A binder for this site on bacterial 4-diphosphocytidyl-2-C-methyl-D-erythritol kinase faces a mixed surface, much of it loops, where oily side chains lie among charged and polar ones. It has to displace water from that surface without leaving buried charges unpaired.

Target sequence: MKTFKINSYAKVNVGLKILNKRSDGYHNISTIFQEIDLHDELTVSKKIRGCQFSSNVNWLHNDQNNLCVIAYNHMKDLYDIKGIDIVLTKNISRGSGLGGGSSNAAAVLKSISKIYDLNVSDENLIEIGSKIGADVPFFIKGSTQIGEGIGEKLIGLKSKIKGWYLIITPDLTIDTEWAYSQFKNILDNATLPTKFSDLFSEKVVDLDTIKFFENDFESVVFPTYPEIGAIKKELFALGAKFASLSGSGSTVFGIFDDNAKVKKAFSHFSPMHKAYIAHSI

Starting minibinder, 70 residues: VKPWAEMTPAEQRARLRRFQRRVEKRRDRVRRALDALQRAGRPEDADNIEHLEYQLGFFERALAKIAAEL

Predicted structure:
């Protein structure tokens, strides 16, 4: 039986703007997604029928809302495939603003297309992914993209945001729905020219131009969770060129241009928080 | 486009000034939209005015950081 191994990478948001609340209740956003080499590992194998799932973490074993299983069901409905077995080695903390679940879903979609020889285009996988979650489309192509709409309208960039990434995930969960609920502008016809696509028309970004921008979720998260805001301040004090909340949190990351500085900062945080040194991909 | 690290200080400054002008153009659009809603004075615009004030603050903070580097 054919077996396929794939890495399922995390993302960070380098700048994030909450633009407006739409009539359907979602918010338009603009953000730069940067894929990083912190990853989960999936092994996907053919089966005669059904979807079997196992992982190194117990909380995923019994979760019927598992995005891997949901991704399988979408592909089964569209392509009449048989079954799969999924073994997931989870390294990306759940609900941490790193997109781990959405990345796993994208990896399952790609794996099914590969092992069943479906030759599904990236565009079709992106469309399927948009029905699973707003961030799933990004992980189909990954790398570095501007995300607009609710995160599903993607513009590929010609460059990645280079540096040493220090990823700090405190042991707390921030409710994404709560974070969005703090933004109440309801007129869909806002005339704002605030999208990152307007600022980076040559599709080239780097740390020296994007470092001036913030994540709008910080304005609501840091007052409620000052310990998270403190991590951002400490990252700058330790020499980060940029530091930000990722998504709605709770992860805070820093980007360093000096390996010795990032290693010193890692040693500072790792006794208190889950921490990783990562690179852009 | 030449990588930042390969640029001379003059080239870096010129790139940053071009980026500054692009950000200023967007800030000015937000300011004009905010001024228009404030002139209209409609109570139903209150949430949008608050949001535009926040967006104006976002660009003003970015511009202050750019100016400090120049």
């Amino acid at each position: 039986m054919k077996t396929f191994k794939i890495n399922s990478y995390a993302k960070v948001n380098v700048g994030l703007k909450i633009l407006n609340k739409r009539s359907d209740g979602y918010h338009n956003i603009s953000t730069i997604f940067q894929e990083i080499d912190l990853h989960d590992e999936l092994t996907v194998s053919k089966k005669i029928r059904g979807c079997q799932f196992s992982s190194n973490v117990n909380w995923l074993h019994n979760d019927q809302n598992n995005l891997c299983v949901i991704a399988y069901n979408h592909m089964k409905d569209l392509y009449d495939i048989k079954g799969i077995d999924i073994v997931l080695t989870k390294n990306i903390s759940r609900g941490s603003g790193l997109g781990g679940g959405s990345s796993n879903a994208a990896a399952v979609l790609k794996s099914i297309s590969k092992i069943y020889d479906l030759n599904v285009s990236d565009e079709n996988l992106i469309e399927i992914g948009s029905k699973i979650g707003a961030d799933v489309p990004f992980f189909i192509k990954g790398s570095t993209q501007i995300g607009e709409g609710i995160g599903e309208k993607l513009i590929g960039l010609k460059s990645k945001i280079k540096g040493w990434y220090l990823i700090i995930t405190p042991d707390l969960t921030i409710d994404t729905e709560w974070a969005y609920s703090q933004f109440k502008n309801i007129l869909d016809n806002a005339t704002l020219p605030t999208k990152f696509s307007d600022l980076f028309s040559e599709k080239v970004v780097d740390l020296d131009t994007i470092k001036f921008f913030e994540n709008d979720f910080e304005s609501v998260v840091f007052p409620t969770y000052p310990e998270i805001g403190a991590i951002k301040k400490e990252l700058f004090a330790l020499g980060a060129k940029f530091a930000s909340l990722s998504g709605s949190g709770s992860t805070v990351f820093g980007i360093f241009d000096d390996n010795a500085k990032v290693k010193k900062a890692f040693s500072h945080f790792s006794p208190m928080h889950k921490a990783y040194i990562a690179h852009s991909i | 486009v030449k990588p930042w690290a390969e640029m001379t200080p003059a080239e870096q400054r010129a790139r940053l000034r071009r980026f500054q002008r692009r950000v200023e153009k967007r800030r000015d659009r937000v300011r004009r939209a905010l001024d228009a809603l404030q002139r209209a004075g409609r109570p139903e615009d209150a949430d949008n005015i608050e949001h535009l004030e926040y967006q104006l603050g976002f660009f003003e903070r970015a511009l202050a950081k750019i100016a400090a580097e120049l």

All structures and binding effects here come from computation, not experiment. Each round edits the parent sequence, meaning the best design so far, and is judged against it.

## Round 1

Problem: What follows from F to E at position 19, in the binder's first helix?

Solution: Predicted binding is reduced, and the parent sequence stays. The phenylalanine rests against target F200, T209 and F213, whereas the glutamate variant cannot be placed reliably. Burying a charge in this oily patch is probably costly.

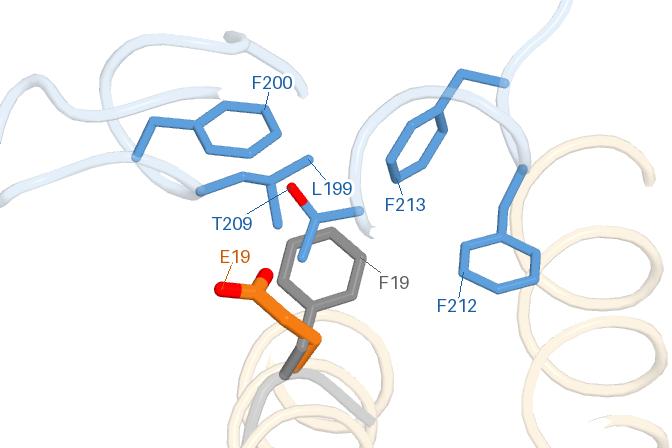
F to E at position 19, overlaid on the parent's pose, with the old side chain gray, the new one orange, and target residues including F200, T209 and F213 blue. In every panel, a dashed line is a polar contact in that particular model; the text goes by what most predictions agree on, which may be fewer bonds.

## Round 2

Problem: Does reversing a first-helix charge, R to E at position 29, matter?

Solution: The edit is predicted to be tolerated, but is not kept. Neither side chain touches the target consistently, which may explain the indifference.

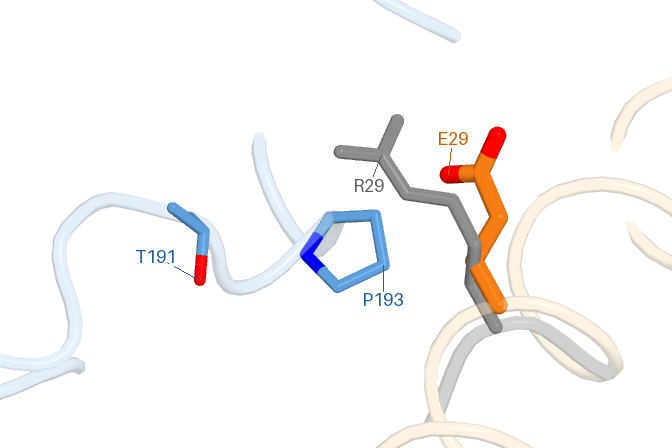
R to E at position 29, near target T191 and P193.

## Round 3

Problem: How does Y to R at position 54, in the second helix, fare?

Solution: This variant is expected to be a much stronger binder and becomes the parent sequence. Tyrosine hydrogen-bonds to target D216 and touches S219; arginine instead lies against target F183. Its flat, positive tip may suit an aromatic neighbor, though that contact alone hardly explains so large a gain.

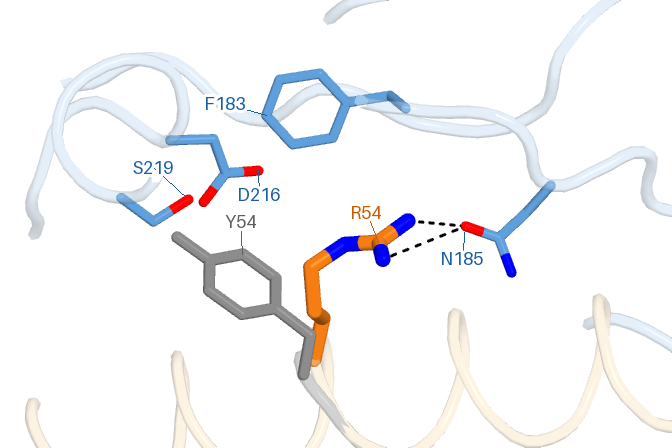
Y to R at position 54, with target F183, D216 and S219.

## Round 4

Problem: What does L to F at position 16, in the first helix, do?

Solution: It is predicted to be damaging, so leucine stays. Both residues touch target F212, but binder F19 now loses target F200, and binder A62 loses target F212 and F213. The bulkier ring may disturb the packing around it.

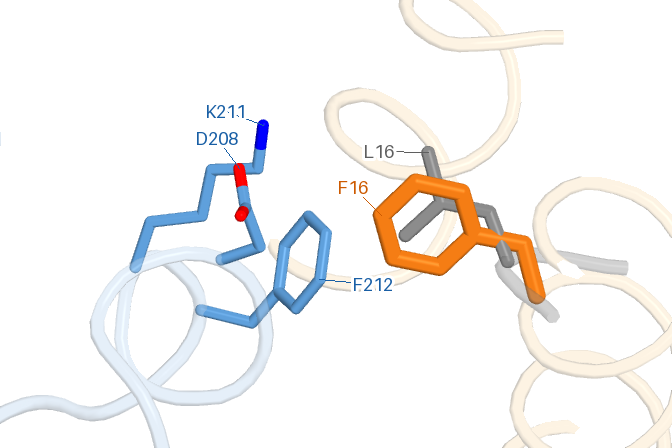
L to F at position 16, beside target D208, K211 and F212.

## Round 5

Problem: What comes of V to R at position 1, in the binder's opening loop?

Solution: Predicted binding is improved, and the edit is carried forward. Valine has no lasting partner, while arginine reaches target E202 to form a salt bridge, a plausible source of the gain.

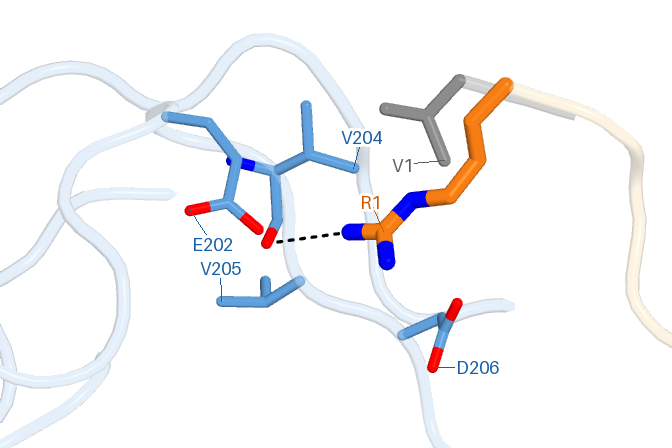
V to R at position 1, near target E202, V204 and D206.

## Round 6

Problem: What happens with one edit in each helix, F to I at position 19 and H to F at position 51?

Solution: The pair is predicted to be advantageous and enters the parent sequence. Binder I19 keeps target F200 and T209 but releases F212 and F213. Binder F51 gives up histidine's hydrogen bonds to target L19 and N185, still touches both, and adds L187. Nonpolar packing may suit both positions, but neither edit can be credited alone.

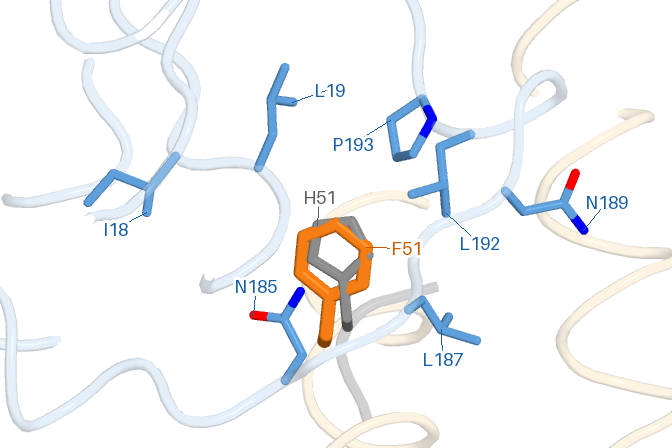
H to F at position 51, among target L19, N185 and L187.

## Round 7

Problem: What is the joint effect of R to V at position 26, F to V at position 51, A to G at position 62 and E to A at position 69?

Solution: Predicted binding is greatly reduced, and the set is dropped. No dependable bound arrangement emerges. In the parent sequence, these helical residues contact target T194, L187, F213 and K211, respectively, among others. Shortening them all probably strips away packing and a salt bridge, and glycine may loosen the second helix.

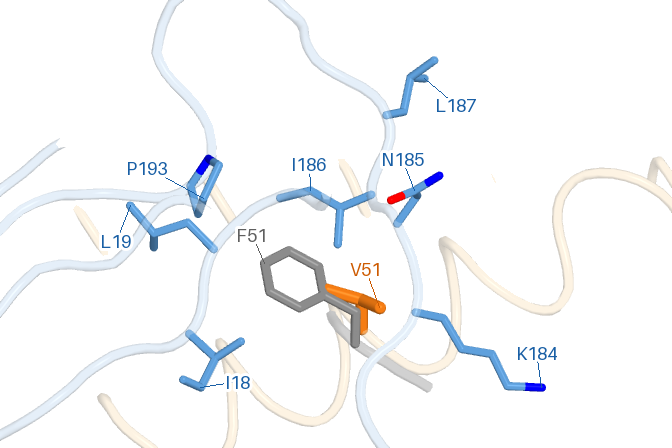
F to V at position 51, with target L19, N185 and L187.

## Round 8

Problem: How does the first helix respond to R to P at position 26?

Solution: Predicted binding is essentially unchanged, and the parent sequence stands. Arginine touches target T194 and D198, proline only T194. Proline often strains a helix, and the contacts do not explain why it carries no evident cost here.

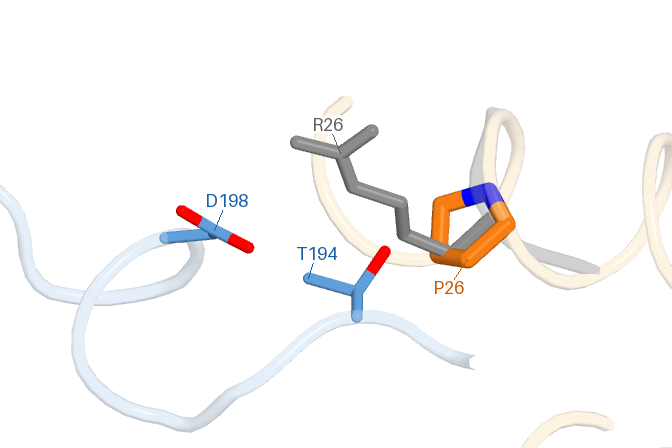
R to P at position 26, beside target T194 and D198.

## Round 9

Problem: Does R to K at position 15, in the first helix, make a difference?

Solution: The swap is predicted to be tolerated, though it is not adopted. Lysine reproduces arginine's salt bridge to target D206 and its contact with T209, so either long, positive side chain seems to serve.

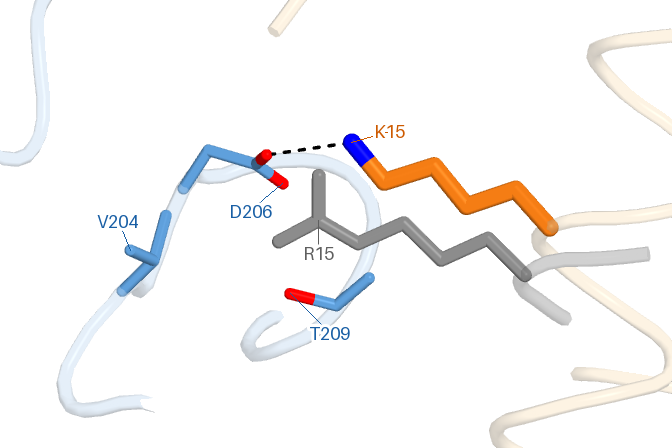
R to K at position 15, near target D206 and T209.

## Round 10

Problem: What results from W to R at position 4, in the opening loop?

Solution: The variant is expected to be a far weaker binder, so tryptophan stays. Both residues lie against target D208, and arginine even adds a salt bridge to it. However, binder V23, F58 and A62 all lose target F213. The broad ring may help seat the helices in a way that a charge pair cannot.

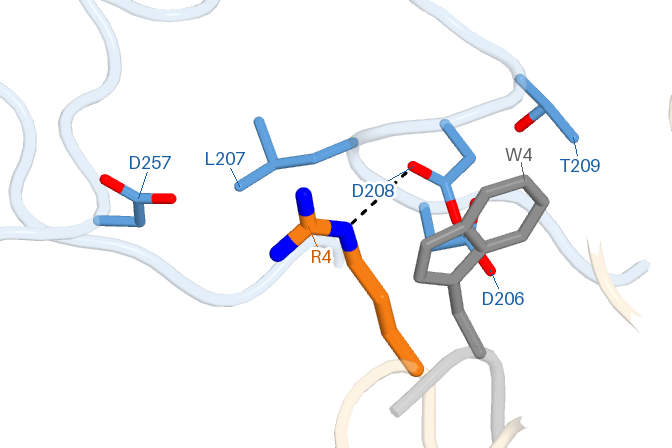
W to R at position 4, with target D206, D208 and T209.

## Round 11

Problem: How does L to K at position 16 compare with the parent sequence?

Solution: It is predicted to be severely damaging and is discarded. Leucine sits against target F212, while the lysine variant finds no convincing placement. Together with round 4, this suggests a need for a nonpolar side chain of moderate size.

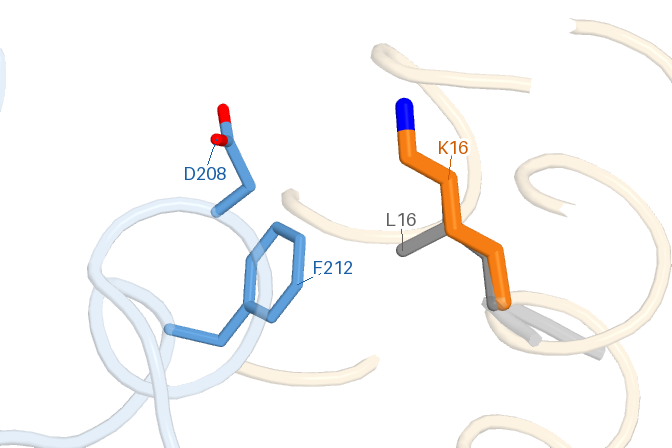
L to K at position 16, overlaid on the parent's pose near target D208 and F212.

## Round 12

Problem: What about R to N at position 26?

Solution: Predicted binding is about the same, and arginine remains. Asparagine loses target D198 but touches and hydrogen-bonds to T194. As in round 8, arginine's charge and reach appear dispensable.

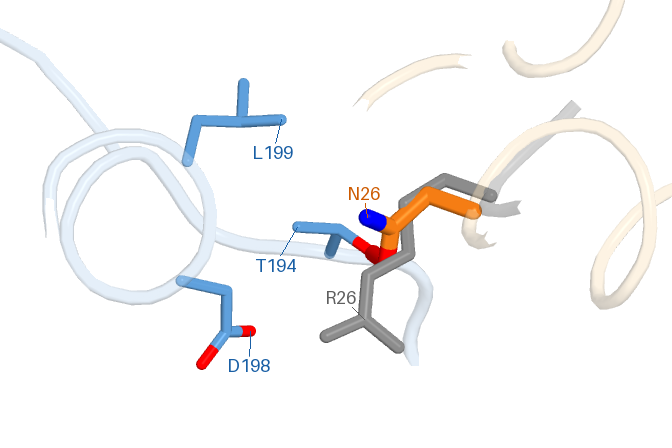
R to N at position 26, near target T194, D198 and L199.

## Round 13

Problem: How do I to V at position 19, R to F at position 26, R to K at position 29 and F to I at position 51 fare together?

Solution: A weaker binder is expected, and none is kept. Binder V19 loses target F200, binder K29 loses target T191, and binder I51 trades target L19 and L187 for N20. Binder F26 adds target L199, but thinner packing elsewhere may outweigh that. The individual effects cannot be separated.

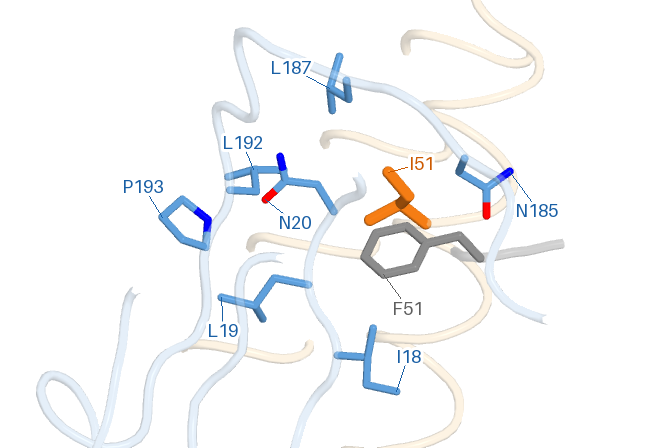
F to I at position 51, among target L19, N20, N185 and L187.

## Round 14

Problem: What follows from combining R to E at position 1, R to P at position 26, K to R at position 65 and E to D at position 69?

Solution: Predicted binding is improved, and all four join the parent sequence. Late in the second helix, R65 keeps the salt bridge to target E214 and adds a hydrogen bond to the backbone of target F212, while binder D69 preserves the bridge to target K211. Binder P26 still touches target T194.

Binder R1 has no steady partner by this stage; its replacement touches target V204, despite the like charge of E202 nearby. Binder R15 also switches its salt bridge from target D206 to E202. The extra hydrogen bonding of binder R65 may help, but the gain belongs to the set.

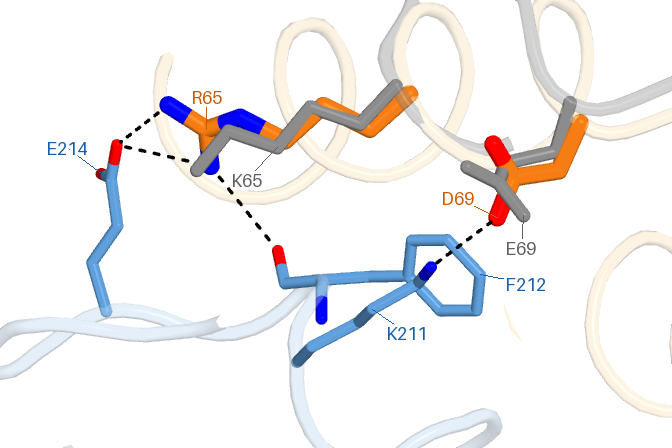
K to R at position 65 and E to D at position 69, with target K211, F212 and E214.

## Round 15

Problem: What is the effect of E to R at position 1 plus three second-helix edits, R to E at position 54, Q to K at position 55 and F to Y at position 59?

Solution: The combination is predicted to be highly damaging, and the parent sequence stays. Binder R1 only grazes target V204, binder E54 leaves target F183 for a hydrogen bond to S219, and binder F58 loses target K17 and F213. New polar links, from binder K55 to target D216 and binder Y59 to the backbone of target T194, apparently fail to compensate. A cost for removing binder R54 would fit round 3, but is not isolated here.

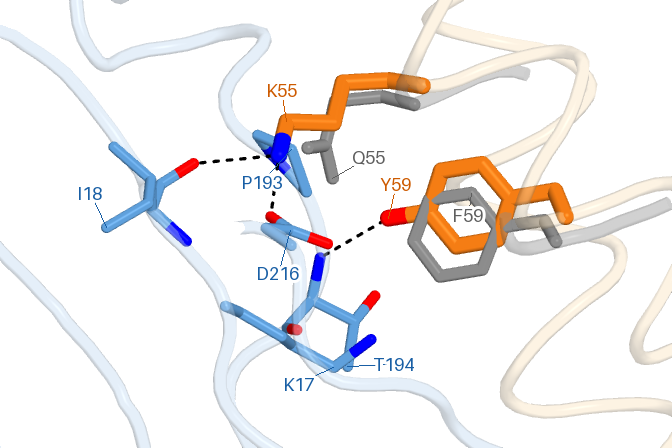
Q to K at position 55 and F to Y at position 59, near target K17, P193, T194 and D216.

## What the target wants

The best design overall comes from round 14 and is expected to be a much stronger binder than the start. It carries the new residues E1, I19, P26, F51, R54, R65 and D69.

Final sequence: EKPWAEMTPAEQRARLRRIQRRVEKPRDRVRRALDALQRAGRPEDADNIEFLERQLGFFERALARIAADL

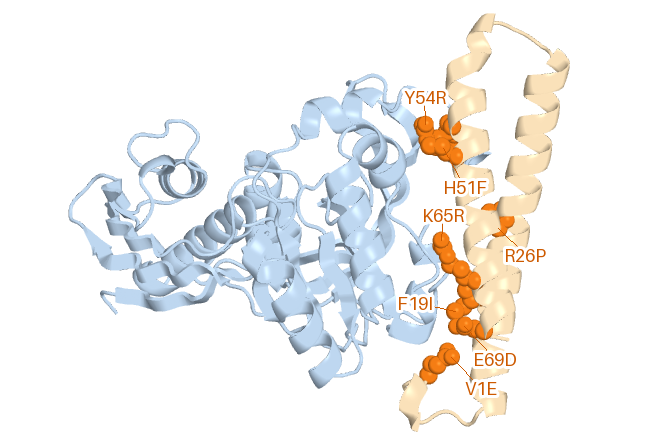
The final complex, with the target pale blue, the binder pale orange, and side chains that differ from the start as orange spheres.

The predictions favor nonpolar cover for target T209, F212 and F213, supplied by binder L16, I19, V23, F58, A62 and I66, with binder W4 against target D208. Further along the site, they favor arginine at position 54 against target F183 and, at least alongside binder I19, phenylalanine at position 51 against target L19 and L187.

Around this core, the favored design pairs charges: binder R15, R18 and R22 with target E202, binder R61 and R65 with target E214, and binder D69 with target K211. Binder positions 26 and 29 appear permissive, and position 15 accepts lysine.

The predictions argue against lysine or a bulky ring at position 16, an acid at position 19, arginine in place of binder W4, and shrinking several interface residues at once. They also disfavor gaining a salt bridge at the price of packing around target F213.